# Antibody Fv substitutions against the putative mRNA interferase YoeB

Target, bacterial putative mRNA interferase YoeB: MPSDERPLKLTWTLAAWEDYQYWQSQDKKTLKRINALIQDCLRHPFEGIGKPEPLRENLSGFWSRRIDETHRLVYCVDGEALVVIACRYHY

Starting Fv, numbered sequentially along each chain: VH: QVQLVQSGAEVKKPGSSVKVSCKASGGTSGINFYGWVRQAPGQGLEWVGSVSPNSGRTNYARKFQGRVTITADKSSNIAYMELTSLRFEDTAVYYCARVNFLIVVGSDDPDDGPSGVWGQGTTVTVSS VL: QSALTQPPSASGSPGQSVTISCTGTYNDIRGVGFFSWYQQHAGKVPKLMIFEDKFRPSGVPDRFSGSKSGNTASLTVSGLQAEDEADYYCSSGIAGFRNLVFGGGTKLTVL

All structures are predicted, and each effect comes from comparing modelled interfaces rather than from measurement.

## Trial 1: heavy L102F + light A95P + light G96L

This combination scores above the starting design and becomes the parent. In CDR-H3, heavy Phe102 keeps the leucine's contacts with target Trp12, Thr13 and Val83 and adds Thr11. In CDR-L3, light Pro95 adds target Ile85 to its Phe62 contact, and light Leu96 reaches Phe62 and Cys76, where glycine made no stable contact. Fuller coverage of this largely nonpolar surface probably helps, though no single substitution can be credited.

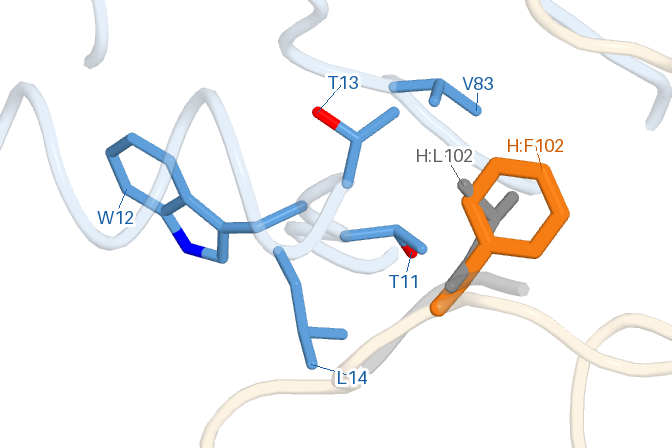
Heavy L102F beside target Thr11, Trp12, Thr13 and Val83, with the old side chain gray, the new one orange and target residues blue. Throughout, dashed lines are the polar contacts of just the one model drawn; the description keeps to bonds found in a majority of the models.

## Trial 2: heavy F102P + light V32L + light I94L

The variant is a poorer predicted binder than the parent. Heavy Pro102 only grazes target Thr11 and Trp12, giving up the ring's broad packing. Light Leu32 in CDR-L1 trades target Ile85 for Tyr91, and light Leu94 settles against Asn58 and Leu59. The lost aromatic surface is a plausible cause.

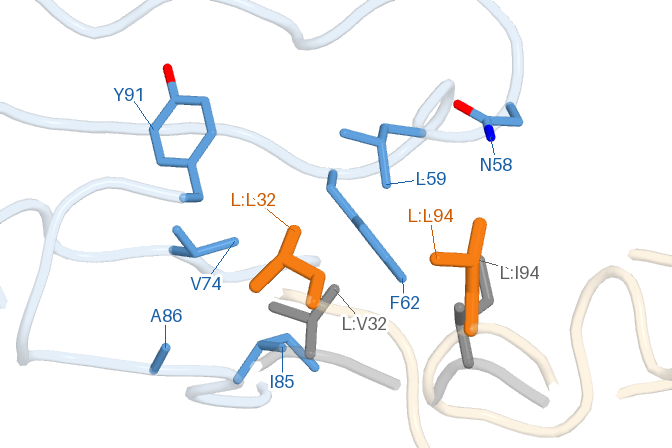
Light V32L + I94L near target Asn58, Leu59, Ile85 and Tyr91.

## Trial 3: heavy S55R + light R98D

The pair is computed to be strongly unfavorable. Heavy Ser55 in CDR-H2 hydrogen-bonds to target Asp78, whereas arginine only brushes the area, and heavy Ser52 and Arg57 lose their bonds to Asp78 too. Light Asp98 cannot reproduce the arginine's hydrogen bonds to the backbone of target Asn58 and Ser60. Polar contacts thus give way on both chains.

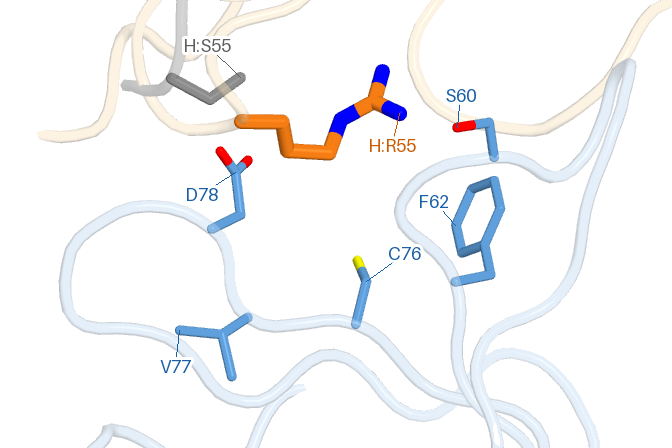
Heavy S55R near target Val77 and Asp78, with the old binder overlaid on the new pose.

## Trial 4: light I29V + P95V + L96F

These substitutions score below the parent. Light Val29, shorter than isoleucine, no longer reaches target Leu59. Light Val95 preserves the proline's contacts, and light Phe96 adds target Asp78 and Val83. The extra packing may not make up for losing Leu59 or the proline's rigidity.

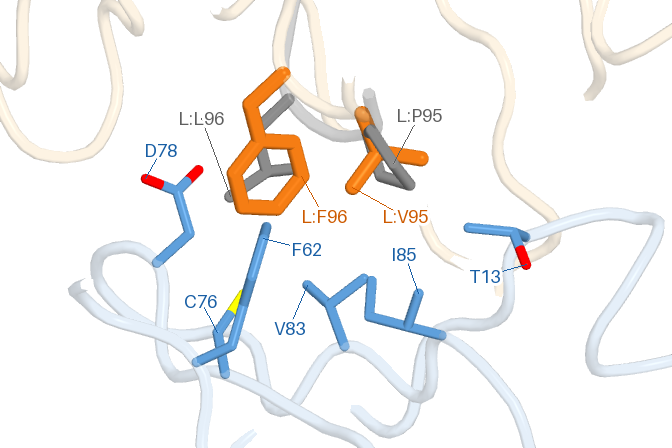
Light L96F + P95V among target Phe62, Cys76, Asp78, Val83 and Ile85.

## Trial 5: heavy I31L + light R30G

The pair is predicted to be beneficial and is carried forward as the parent. Heavy Leu31 in CDR-H1 retains target Thr11 and exchanges Ala81 for Asp78 and Val83. Light Gly30 gives up the arginine's packing on target His90 and Tyr91 and its hydrogen bond to the Tyr91 backbone. Meanwhile, heavy Val104 gains target Lys9 and Thr11, and heavy Val105 moves from Leu10 to Trp17. A better heavy-chain fit may outweigh the losses, but the substitutions are not tested separately.

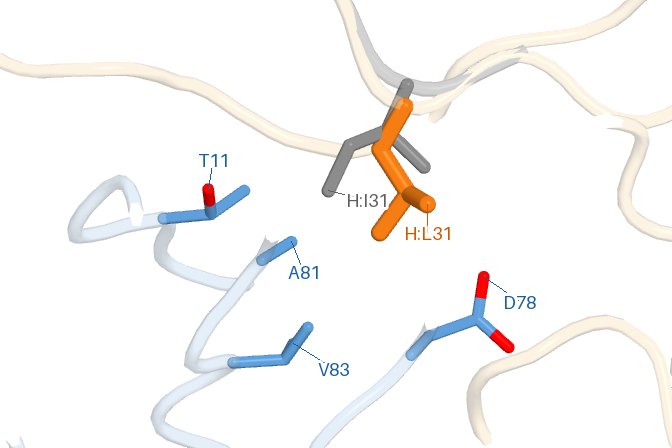
Heavy I31L beside target Thr11, Asp78, Ala81 and Val83.

## Trial 6: heavy R57K + heavy F102P + light I94L

This variant scores far below the parent. Heavy Lys57 keeps a hydrogen bond to the target Val77 backbone but loses the salt bridge to Asp78. Heavy Pro102 packs only on target Leu14, leaving the phenylalanine's patch. Light Leu94 adds target Leu59, apparently too little compensation.

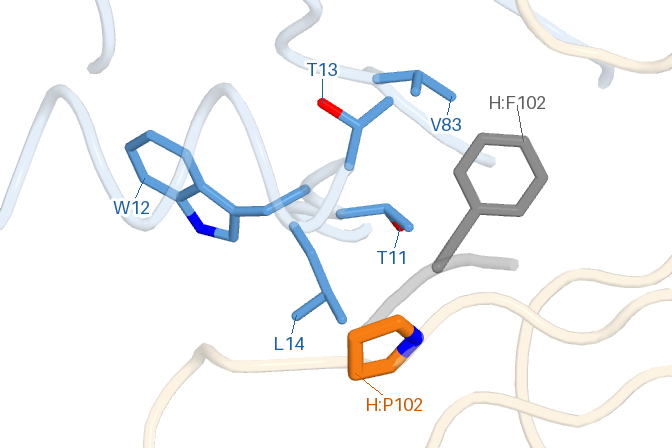
Heavy F102P beside target Thr11, Trp12, Thr13, Leu14 and Val83.

## Trial 7: heavy R57N + F101Y

The prediction for this pair is unfavorable. Short, neutral heavy Asn57 loses both the Val77 backbone bond and the Asp78 salt bridge on the target. Heavy residue 101 only skims target Trp12 through Leu14 with either ring, so position 57 is the likelier cause.

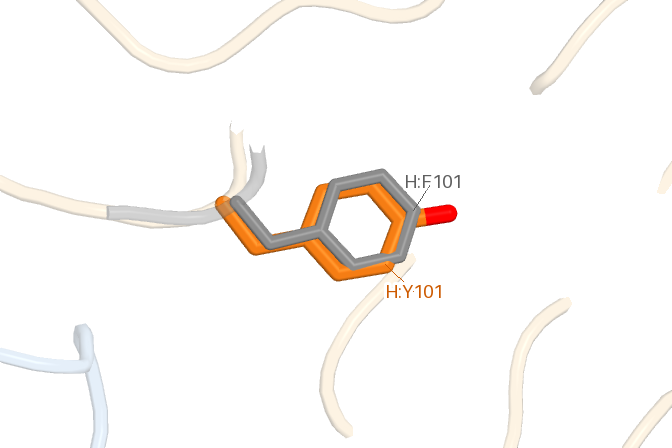
Heavy F101Y, with no target residue close enough to be drawn.

## Trial 8: heavy F101V + light F55Y

The result is a poorer predicted binder. In CDR-L2, light Tyr55 keeps target Leu14 and replaces packing on Glu18 with a hydrogen bond. Heavy Val101 stays peripheral. The contacts do not clearly explain the decline.

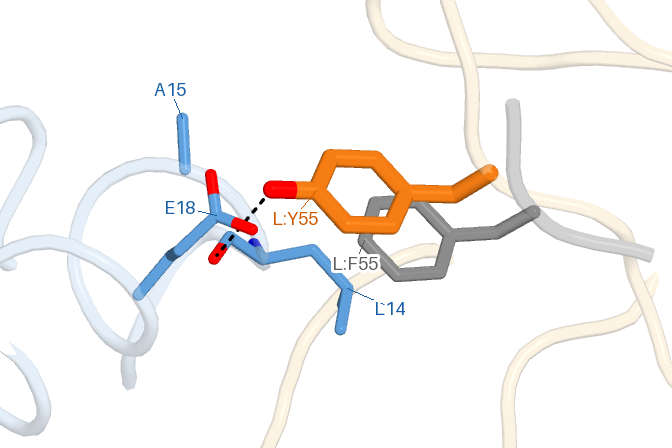
Light F55Y beside target Leu14, Ala15 and Glu18.

## Trial 9: light E52P + R98K

Together these are predicted to be strongly deleterious. Light Pro52 packs on target Leu14, which glutamate only skirted, but light framework Phe51 loses that contact. Light Lys98 keeps the bond to the target Ser60 backbone and drops the one to Asn58. Arginine's branched guanidinium may bridge this loop better than a single amine.

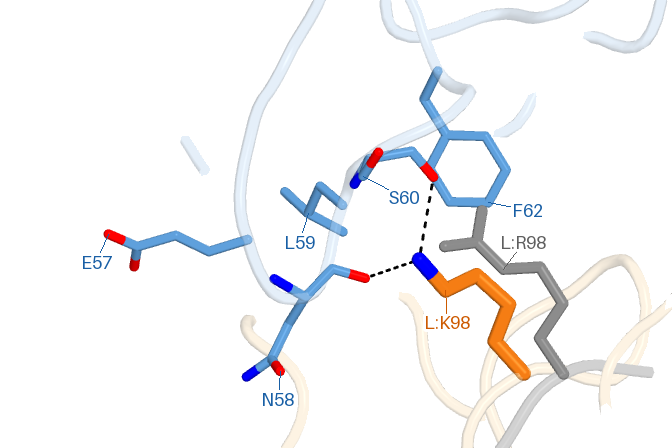
Light R98K along target Asn58, Leu59 and Ser60.

## Trial 10: heavy L31Q + light N99D

The pair is predicted to be neutral, and the parent stays. Heavy Gln31 swaps packing on target Thr11, Asp78 and Val83 for a hydrogen bond to Asp78, while heavy Arg57 loses its bond to the Val77 backbone. Light Asp99 hardly reaches target Asn58. Gains and losses seem to cancel.

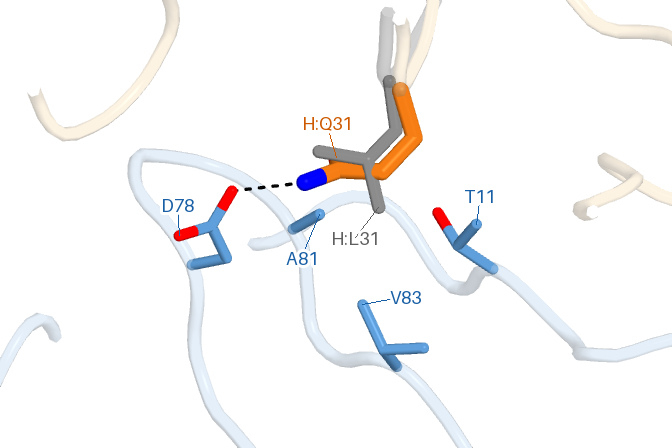
Heavy L31Q near target Thr11, Asp78 and Val83.

## Trial 11: heavy F102P + light V32L + light P95A

The combination is a much poorer predicted binder. Heavy Pro102 has no stable target contact, heavy Val104 leaves target Lys9 and Thr11, and heavy Asp112 loses its salt bridge to Lys9. Light Leu32 trades target Ile85 for Leu59 and Val74, and light Ala95 loses Thr13. Weakened CDR-H3 packing again looks costly.

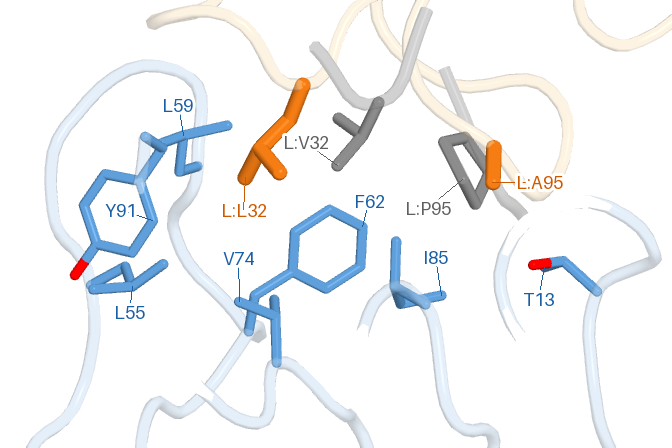
Light V32L + P95A near target Thr13, Leu59, Val74, Ile85 and Tyr91.

## Trial 12: heavy I103L + light G31Q + light R98I

This set is computed to be unfavorable. Heavy Leu103 preserves the backbone hydrogen bond with target Trp12 and the packing on Leu14 and Trp17. Light Gln31 gains a bond to the target His90 backbone and packs on Tyr91. Light Ile98 meets target Phe62, but its hydrocarbon side chain cannot replace the bonds to Asn58 and Ser60, which may account for the drop.

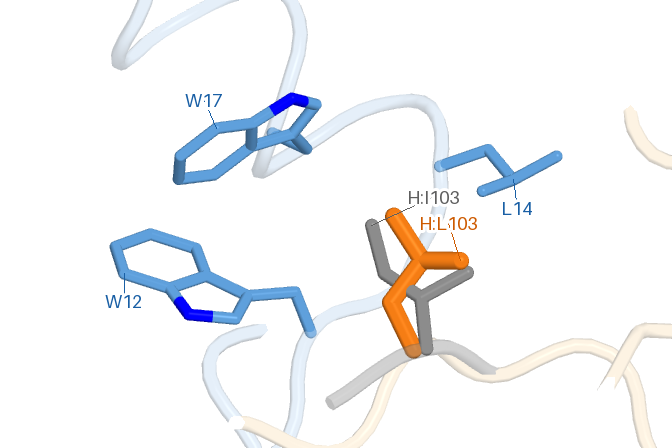
Heavy I103L beside target Trp12, Leu14 and Trp17.

## Trial 13: light F55R + L96H

The variant scores well below the parent. Its placement on the target is too uncertain to assign new contacts. Light Phe55 had packed on target Leu14 and Glu18, and light Leu96 on Cys76, so polar replacements plausibly suit these sites poorly.

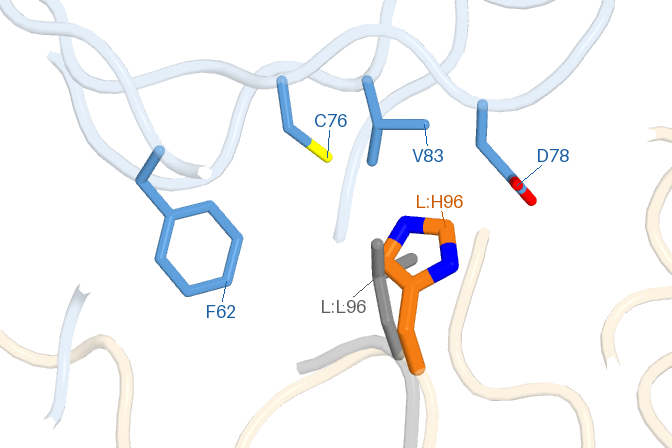
Light L96H near target Phe62, Cys76, Asp78 and Val83.

## Trial 14: heavy S29E + R57V + F101I

These changes are predicted to be deleterious. Heavy residue 29 stays out of contact, and heavy residue 101 remains marginal. Heavy Val57 forfeits the arginine's bonds to target Val77 and Asp78, the most evident explanation.

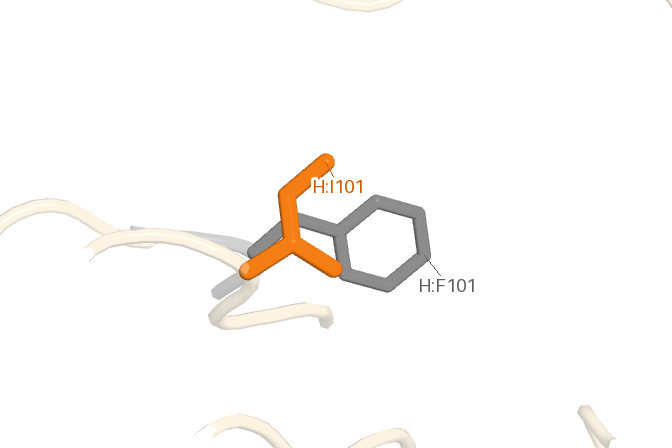
Heavy F101I, with no target residue within drawing range.

## Trial 15: heavy G116D

This substitution scores above the parent and replaces it. Neither glycine nor aspartate at this CDR-H3 position holds a target contact. Elsewhere, light Glu52 gains a hydrogen bond to the target Leu14 backbone, and light Pro95 moves from Thr13 to Phe62. The effect is presumably indirect, perhaps through loop shape.

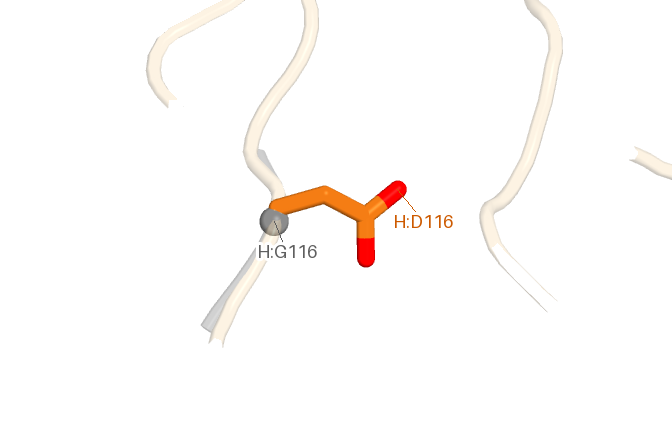
Heavy G116D, with no target residue near enough to show.

## Trial 16: light N27S + E52K + R98S

The combination is computed to be highly unfavorable. Light Lys52 abandons the backbone bonds to target Leu14 and Ala15, instead packing on Ala15 and bonding to Tyr91. Light Ser98 retains the Asn58 bond but loses Ser60, and light Ser27 just grazes target Glu57. The binder shifts, breaking the salt bridge between heavy Arg57 and target Asp78. The charge reversal may contribute, since lysine cannot accept hydrogen bonds from backbone amides.

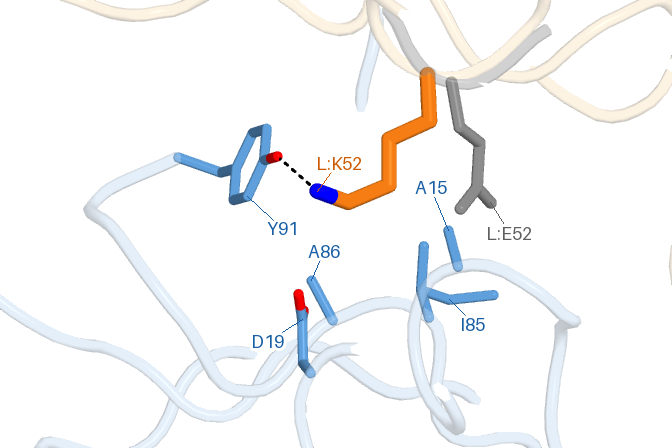
Light E52K near target Ala15 and Tyr91, with the old binder overlaid on the new pose.

## Trial 17: heavy S52R

Alone, this substitution is predicted to be strongly deleterious. Heavy Arg52 replaces the serine's hydrogen bond to target Asp78 with packing and a salt bridge, while heavy Leu31 loses contact with Asp78. Despite the complementary charge, arginine probably crowds a site already served by heavy Ser55 and Arg57.

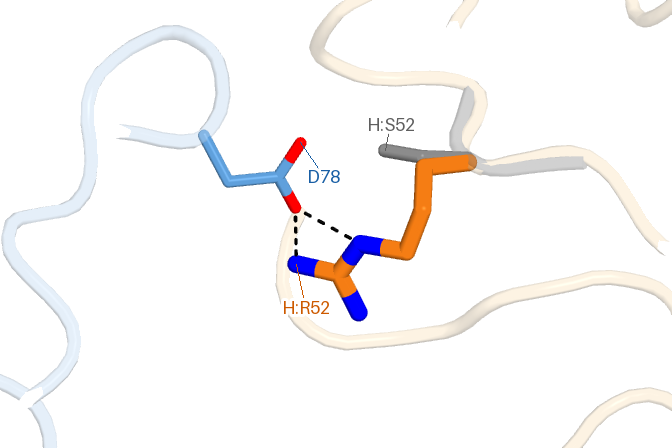
Heavy S52R beside target Asp78.

## Final design

The best design comes from trial 15 and carries heavy I31L + L102F + G116D and light R30G + A95P + G96L. It scores far above the start, with a confidently predicted interface.

Final sequence: VH: QVQLVQSGAEVKKPGSSVKVSCKASGGTSGLNFYGWVRQAPGQGLEWVGSVSPNSGRTNYARKFQGRVTITADKSSNIAYMELTSLRFEDTAVYYCARVNFFIVVGSDDPDDGPSDVWGQGTTVTVSS VL: QSALTQPPSASGSPGQSVTISCTGTYNDIGGVGFFSWYQQHAGKVPKLMIFEDKFRPSGVPDRFSGSKSGNTASLTVSGLQAEDEADYYCSSGIPLFRNLVFGGGTKLTVL

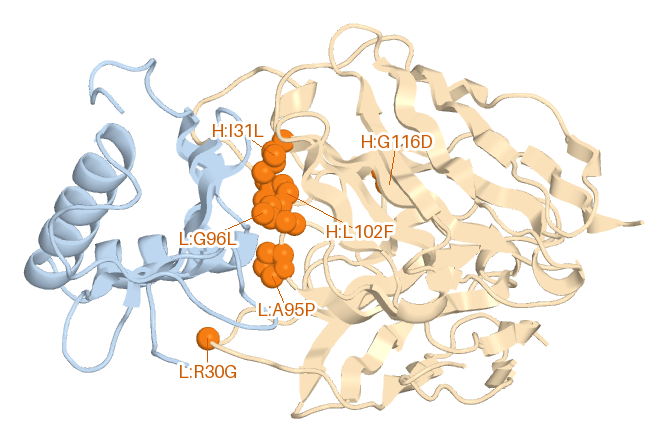
The final complex, with the target pale blue, the binder pale orange and side chains differing from the start as orange spheres.

## What the target wants

The predictions favor nonpolar coverage of the target's strands. Heavy Phe102 spans target Thr11 through Thr13 and Val83, heavy Ile103 pairs with the Trp12 backbone, and heavy Val104 and Val105 cover Lys9, Thr11 and Trp17. Light Ile94, Pro95 and Leu96 gather around target Phe62, light Ile29 reaches Leu59, and light Phe51 and Phe55 pack on Leu14.

The favored polar contacts are specific. Target Asp78 takes small hydroxyls at heavy 52 and 55 and arginine at heavy 57. Light Arg98 bonds to the backbone of target Asn58 and Ser60, and light Glu52 to that of Leu14 and Ala15. Salt bridges join light Lys54 to target Glu18 and heavy Asp112 to target Lys9. Heavy 31 appears to accept leucine or glutamine, and aspartate is favored at heavy 116 without direct contact.

The predictions disfavor arginine at heavy 52. From combined substitutions only, they also argue against proline at heavy 102, arginine at heavy 55, polar side chains at light 55 and 96 together, and replacing heavy Arg57, light Glu52 or light Arg98.